# Designing a minibinder for a RelE/ParE family toxin

The starting design is a 68-residue minibinder that lays two helices against a mostly helical face of its target, a type II toxin-antitoxin system RelE/ParE family toxin from Alphaproteobacteria. Every structure and outcome here is predicted, and none has been measured.

Target sequence: MPLEILRSPAAEADLFDIWAFIAEDSVSAADRHLRRLMEVLHTLAAAPAMGRERGELAPGLRSFPVGNYALYYRIEGNSLILVRALNAARQAEPDLFID

Starting binder sequence: MKEEEEEKRAEERAEKAVALLERLIRKGASLEDISSALDFLLSRLESSNSIEAYLALLEIFEEWLKKR

The predicted pose of the binder on its target:
Amino acid sequence: MPLEILRSPAAEADLFDIWAFIAEDSVSAADRHLRRLMEVLHTLAAAPAMGRERGELAPGLRSFPVGNYALYYRIEGNSLILVRALNAARQAEPDLFID
Amino acid sequence: MKEEEEEKRAEERAEKAVALLERLIRKGASLEDISSALDFLLSRLESSNSIEAYLALLEIFEEWLKKR
């Protein structure tokens, strides 16, 4: 069975910002992009090892690219925790993943 | 401290939501786009317990409908 998906408060804010940024130009494109991000997240919940290990950023952290963005997540028990959704060009540093 | 940061994020999100809807209306977005944006924005505010922003979005939408 796939892991249960949970989203951190920071990840919720990230997803909102992504949607809002795209929606300035096209609400339909923003909706499609967020749907794609959520579809990838569901795929990761079924196969969490697909993401690259990013232990240098935080213990247990993994990342997976989706277009211009990257999903950062970790596994806790039967849950996949989306920690952040950030622009892929942004330099990731450990302080971005502190709760 | 963690709750304080989350409340700040939620308040900022609420402010951004209202401003965005107003900008979409000003740009002449279609009924379909405004309705879809409203649906998304309201769903995000329900989870953040931002009743004032929630009501503001509904008022903005209602006012826009009156002027169409």
């Amino acid at each position: 069975m796939p892991l249960e998906i949970l989203r951190s408060p920071a990840a919720e804010a990230d997803l909102f910002d992504i949607w809002a940024f795209i929606a300035e130009d096209s609400v339909s494109a923003a909706d499609r992009h967020l749907r794609r991000l959520m579809e990838v997240l569901h795929t990761l919940a079924a196969a969490p090892a697909m993401g690259r290990e990013r232990g240098e950023l935080a213990p247990g952290l993994r990342s997976f690219p989706v277009g211009n963005y990257a999903l950062y997540y970790r596994i806790e028990g039967n849950s996949l925790i989306l920690v952040r959704a950030l622009n892929a060009a942004r330099q990731a540093e450990p302080d971005l993943f502190i709760d | 401290m963690k709750e304080e940061e989350e409340e700040k994020r939620a308040e900022e999100r609420a402010e951004k939501a209202v401003a965005l809807l107003e900008r979409l209306i000003r740009k002449g977005a279609s009924l379909e786009d405004i309705s879809s944006a409203l649906d998304f924005l309201l769903s995000r505010l329900e989870s953040s317990n931002s009743i004032e922003a929630y009501l503001a979005l509904l008022e903005i939408f209602e006012e826009w409908l009156k002027k169409r």

The binder's first helix runs from target P9 past F16 and W19 to V27, with binder K16 forming a salt bridge to target D17, and binder R23 and K27 to target E24. From the second helix, A37, F40 and L41 meet target W19, while S36 hydrogen-bonds to target D31.

Each edit is made in the binder, and each design is compared with the working design, the best so far.

## Design 1

Binder E11, in the first helix, has no steady contact with the target. What does E11I do?

Result: The modelled interaction is essentially unchanged, and the edit is not kept. I11 is also out of contact, which may explain why losing the charge matters little.

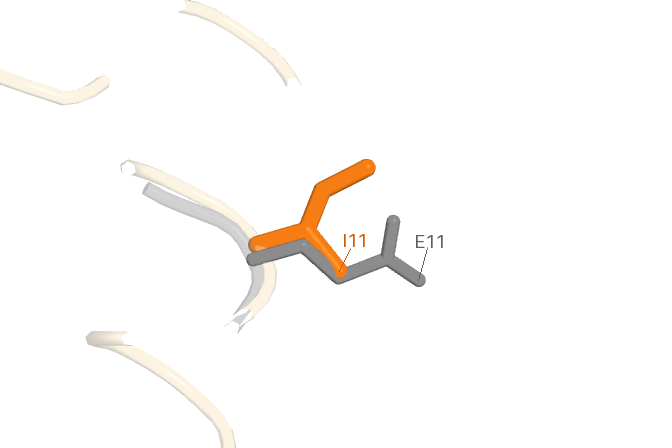
E11I, with no target residue near enough to draw; close-ups show old side chains in gray, new ones in orange and target residues in blue. Throughout, dashed lines are the polar contacts of just the one model drawn; some don't hold up in repeat predictions, and the text doesn't count them.

## Design 2

Binder F40 packs against target F16, W19 and L34. How does F40M fare?

Result: The modelled interface deteriorates sharply, and F40 stays. M40 touches only target W19. Methionine is hydrophobic too, but its slim, flexible chain probably cannot cover this patch as a broad ring does.

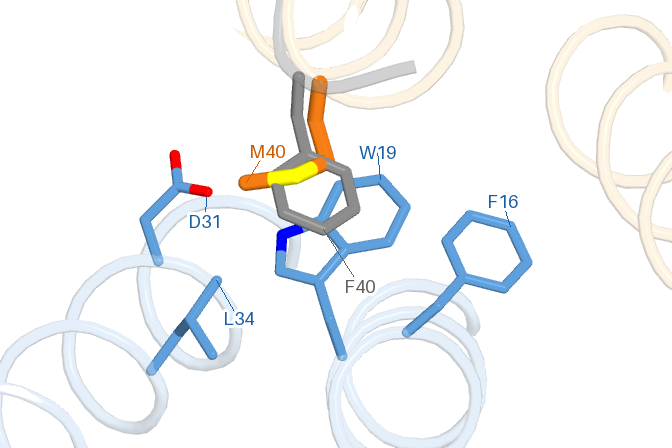
F40M with target F16, W19, D31 and L34.

## Design 3

Binder E12 makes no lasting target contact. What follows from reversing its charge with E12R?

Result: The calculation favors it, and it becomes the working design. R12 makes no steady contact either, though binder R9 now packs against target P9. The contacts leave the gain largely unexplained; less negative charge may suit this acid-rich target face.

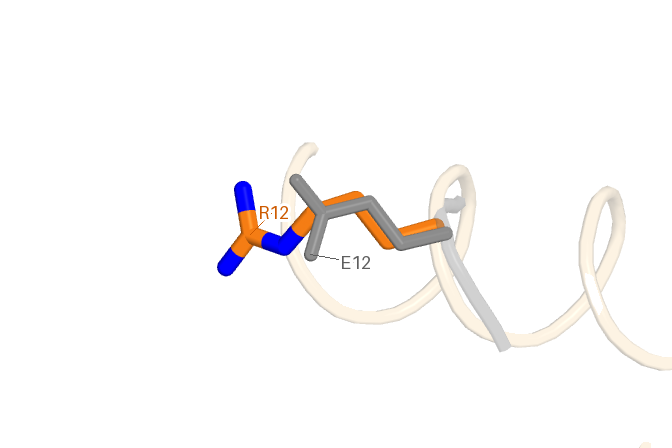
E12R, with no target residue close enough to show.

## Design 4

Binder R13 and R44 rest on target F16, with R44 also near the like-charged target R7. Binder R23 packs against target E24 and forms a salt bridge with it. What happens with R13Y, R23K and R44M together?

Result: The design is strongly disfavored by the calculation and is dropped. No reliable binding arrangement emerges. Disturbing the packing around target F16 is a possible cause, but no single edit can be blamed.

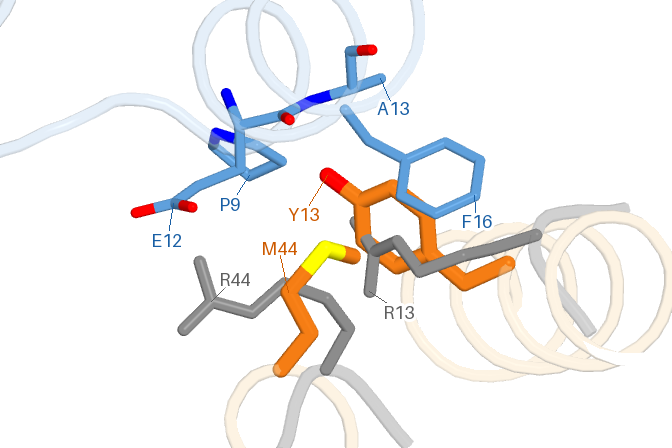
R13Y and R44M with target P9, E12, A13 and F16.

## Design 5

Binder R13 touches target F16, binder A37 touches target V27, and binder F40 covers target F16, W19 and L34. What is the effect of R13L, A37V and F40K?

Result: The modelled interaction gets much weaker, and the edits are discarded. The binder cannot be placed with confidence. Burying lysine's charge in a hydrophobic patch is likely costly, although the other edits may contribute.

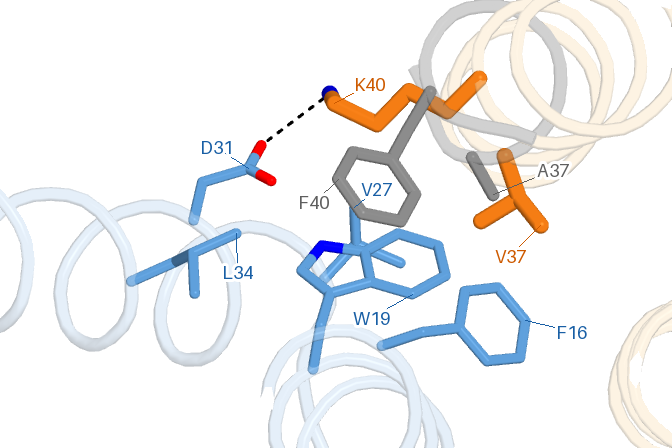
F40K and A37V with target F16, W19, V27, D31 and L34.

## Design 6

Binder K27 forms a salt bridge with target E24 and a hydrogen bond to its backbone. How does K27R compare?

Result: The calculation has no real preference, so the working design stands. R27 keeps the backbone hydrogen bond and packs against target E24 in place of the salt bridge, while binder R23 loses its packing there. Either long, basic side chain seems adequate.

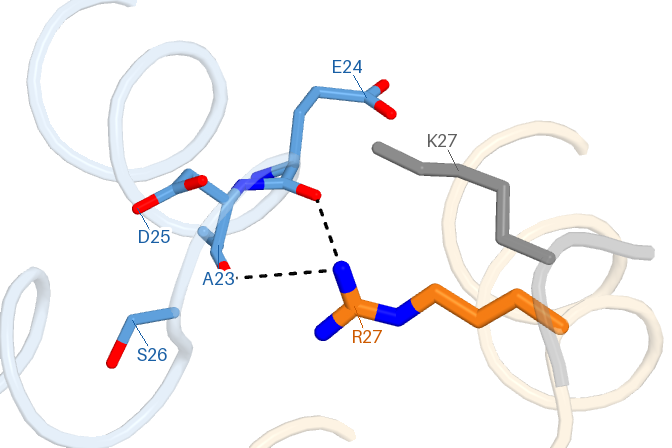
K27R with target A23, E24, D25 and S26.

## Design 7

Binder R23 meets target E24 through both packing and a salt bridge. What does R23F do?

Result: The modelled interface improves, and R23F is carried forward. F23 packs against target E24, perhaps along the nonpolar part of its side chain. The salt bridges from binder positions 23 and 27 both disappear, suggesting that they are dispensable; exposed charge pairs often add little because water competes for them.

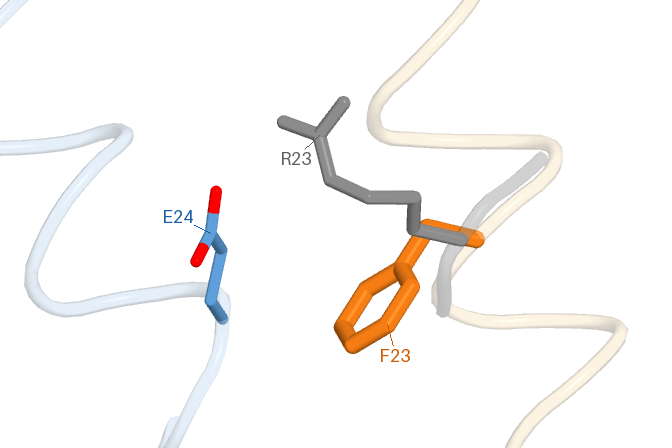
R23F beside target E24.

## Design 8

Binder K2 touches target D99, binder R9 touches target A10, and binder L41 packs against target F16 and W19. How do K2S, R9E and L41F fare together?

Result: The calculation heavily disfavors the combination, which yields no dependable pose and is set aside. E9 could be repelled by target D14 and D17, and F41 could crowd the aromatic residues, but this design cannot separate those effects.

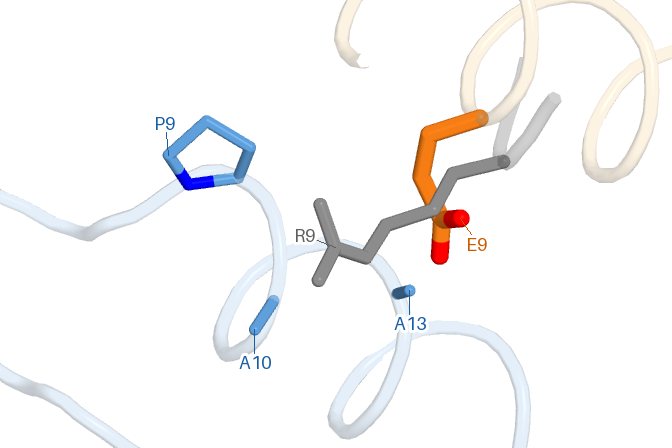
R9E with target P9, A10 and A13.

## Design 9

Binder K16 lies on target F16 and pairs with target D17. Binder D33 touches target V27, and binder F40 sits against target F16, W19 and L34. What comes of K16M, D33R and F40Y?

Result: The modelled interface deteriorates greatly, and nothing is kept. The binder's position becomes uncertain. Tyrosine brings a hydroxyl into a nonpolar site, but the charge lost at 16 or reversed at 33 could also be responsible.

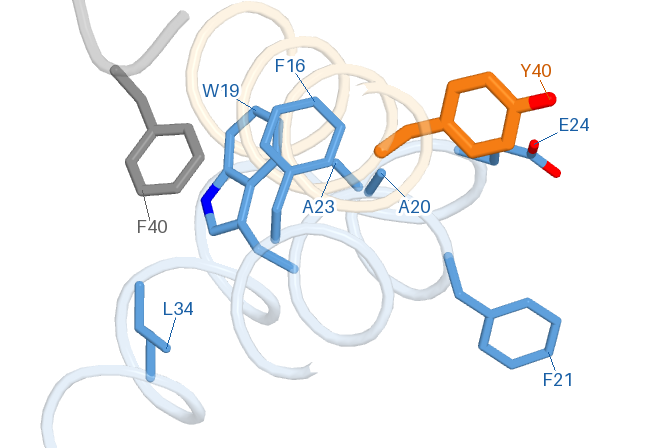
F40Y, overlaid on the earlier design's pose, with target F16, W19, A20, F21, A23, E24 and L34.

## Design 10

Binder L41 fits against target F16 and W19. What does L41F do alone?

Result: The modelled interaction becomes far weaker, so leucine stays. No trustworthy pose is found. A larger, rigid ring probably fits poorly here, and this edit could by itself account for the outcome of design 8.

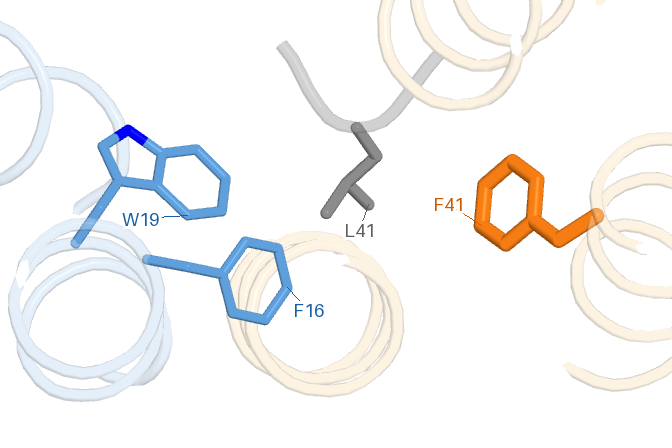
L41F, overlaid on the earlier design's pose, with target F16 and W19.

## Design 11

Binder F40 spans target F16, W19 and L34. How does F40N fare?

Result: It is strongly disfavored by the calculation and is not adopted. The prediction settles on no clear placement. Small, polar asparagine presumably cannot replace the ring's hydrophobic surface.

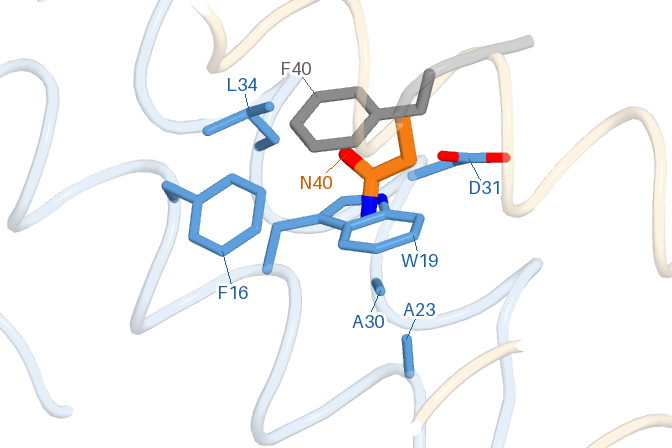
F40N, overlaid on the earlier design's pose, with target F16, W19, A23, A30, D31 and L34.

## Design 12

Binder E6 packs against target P9, and binder K27 hydrogen-bonds to the backbone of target E24. Binder R44 rests on target F16, near target R7. What happens with E6W, K27R and R44S?

Result: The modelled interaction gets stronger, and all three edits enter the working design. W6 only grazes target P9, S44 only grazes target F16, and R27 keeps the hydrogen bond. Binder R9 leaves target A10 to form salt bridges with target D14 and D17, though it also nears the positive target R84. Binder K16 loses its bridge to target D17.

The new pairing of R9, or relief of the repulsion between binder R44 and target R7, may help. No edit can take sole credit.

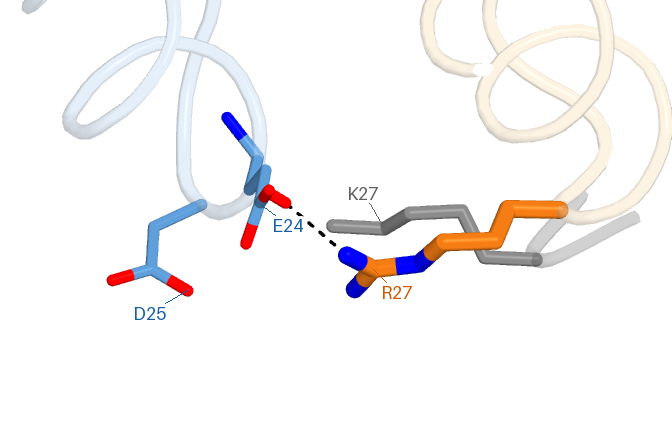
K27R with target E24 and D25.

## Design 13

Binder L41 still packs against target F16 and W19. What does L41F do in this updated setting?

Result: The modelled interface deteriorates severely, and the edit is rejected. F41 reaches the same residues, but the pose shifts. Binder R9 loses target D17, binder R13 loses target A13, and binder K16 switches its salt bridge from target E24 to D17. The extra bulk seems to push the binder out of position.

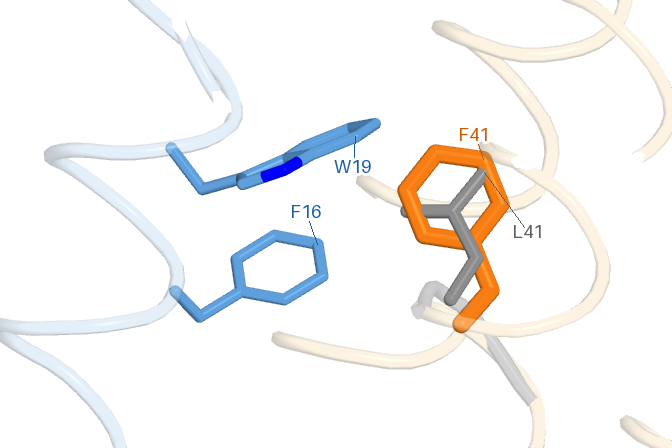
L41F with target F16 and W19.

## Design 14

Binder F23 lies against target E24. What follows from restoring arginine with F23R?

Result: The modelled interaction holds about level, and F23 remains. Binder R23 and R27 both form salt bridges with target E24, while binder K16 moves from E24 to D17. Charge pairing may offset the lost packing, so phenylalanine's earlier advantage appears to depend on the surrounding sequence.

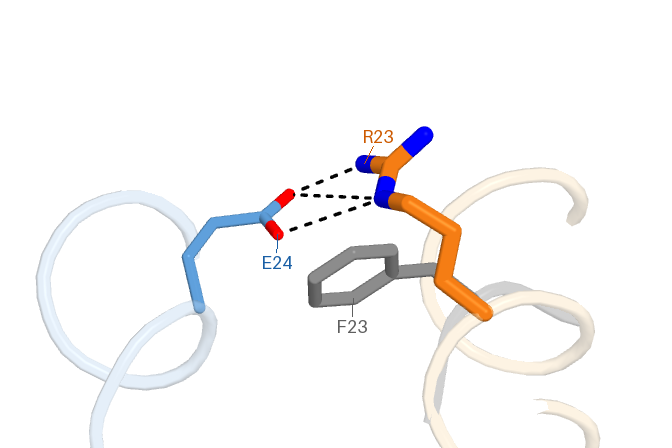
F23R beside target E24.

## Design 15

Binder F23 touches target E24, binder I25 has no steady target contact, and binder L41 meets target F16 and W19. How do F23R, I25V and L41F fare?

Result: The calculation disfavors them by a wide margin, leaving the working design as it is. R23 pairs with target E24, V25 stays out of contact, and F41 touches target F16 and W19. Binder R9 loses its bridges to target D14 and D17, and binder R13 loses target A13. L41F is the likeliest cause, given how it and F23R each behave alone.

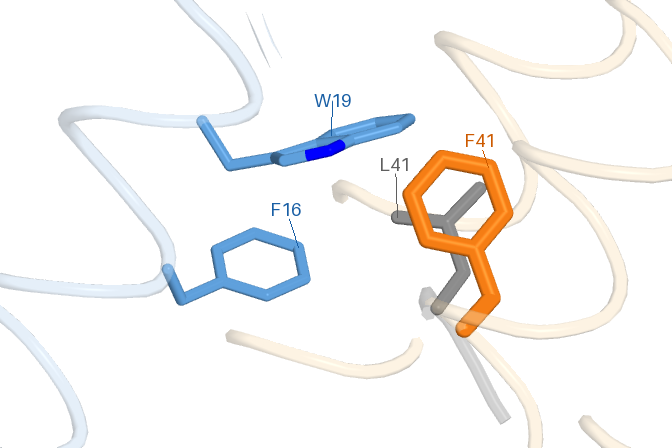
L41F with target F16 and W19.

## Design 16

Binder S48, in the second helix, makes no steady target contact. What does S48P do?

Result: The modelled interaction gets weaker, and serine is retained. P48 is also out of contact, yet binder R9 loses its bridge to target D17, and binder K16 switches from target E24 to D17. Proline cannot donate a backbone hydrogen bond, so it may distort the helix and affect the interface indirectly.

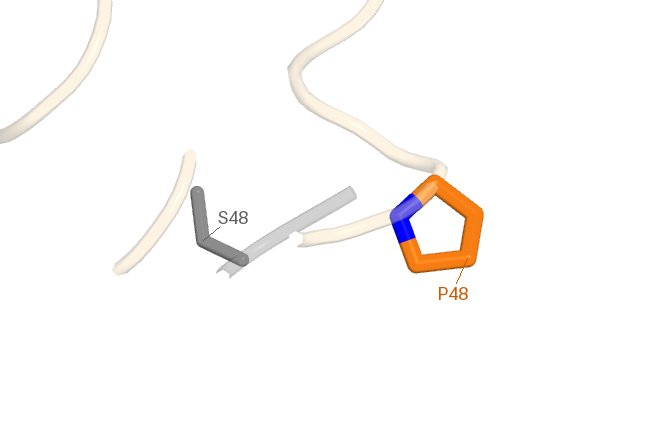
S48P, with the old binder overlaid on the new pose and no target residue near enough to draw.

## Design 17

Binder A17 touches target F16, binder F23 touches target E24, and binder F40 covers target F16, W19 and L34. What is the effect of A17L, F23Y and F40A?

Result: The modelled interface deteriorates drastically, and the edits are abandoned. No convincing pose remains. Removing the ring at 40 probably leaves a hydrophobic gap, though leucine at 17 might also crowd target F16.

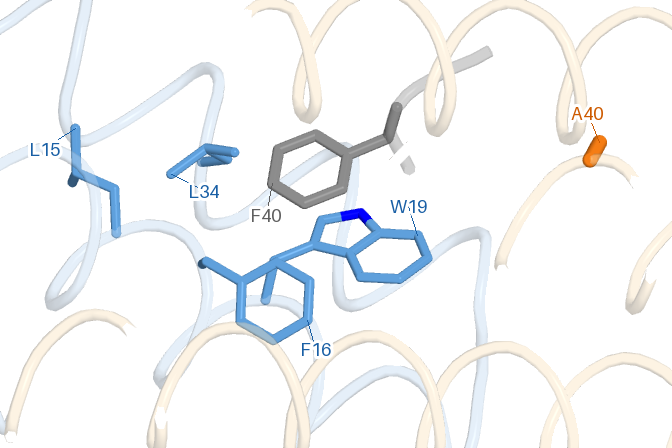
F40A, overlaid on the earlier design's pose, with target L15, F16, W19 and L34.

## The resulting binder

The best overall is design 12, which carries E6W, E12R, R23F, K27R and R44S. The calculation favors it strongly over the start and is confident in its interface.

Final binder sequence: MKEEEWEKRAERRAEKAVALLEFLIRRGASLEDISSALDFLLSSLESSNSIEAYLALLEIFEEWLKKR

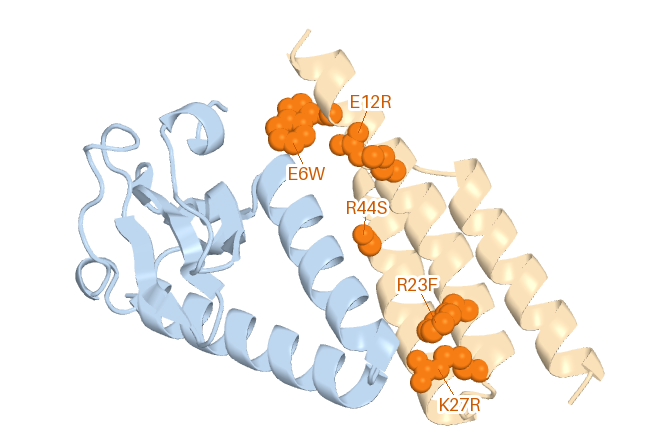
The whole final complex, with the target in pale blue, the binder in pale orange and side chains that differ from the start as orange spheres.

## What the target wants

The predictions favor close hydrophobic packing on target F16, W19 and L34, above all from phenylalanine at binder position 40 and leucine at 41. Binder R13, K16, A17, L20, L24, D33 and A37 extend the packing from target A13 to V27, and S36 hydrogen-bonds to target D31, though none of these is tested alone.

Around this core, the favored design pairs binder R9 with target D14 and D17, and binder K16 with target E24. Position 27 accepts lysine or arginine to reach the backbone of target E24. Position 23 accepts phenylalanine or arginine, with phenylalanine ahead in one setting. Arginine is preferred to glutamate at 12, despite making no steady contact, while W6 and S44 are supported only as part of a combination.

The predictions argue against slimmer or polar replacements at 40, a bulky ring at 41, and proline at 48 in the second helix.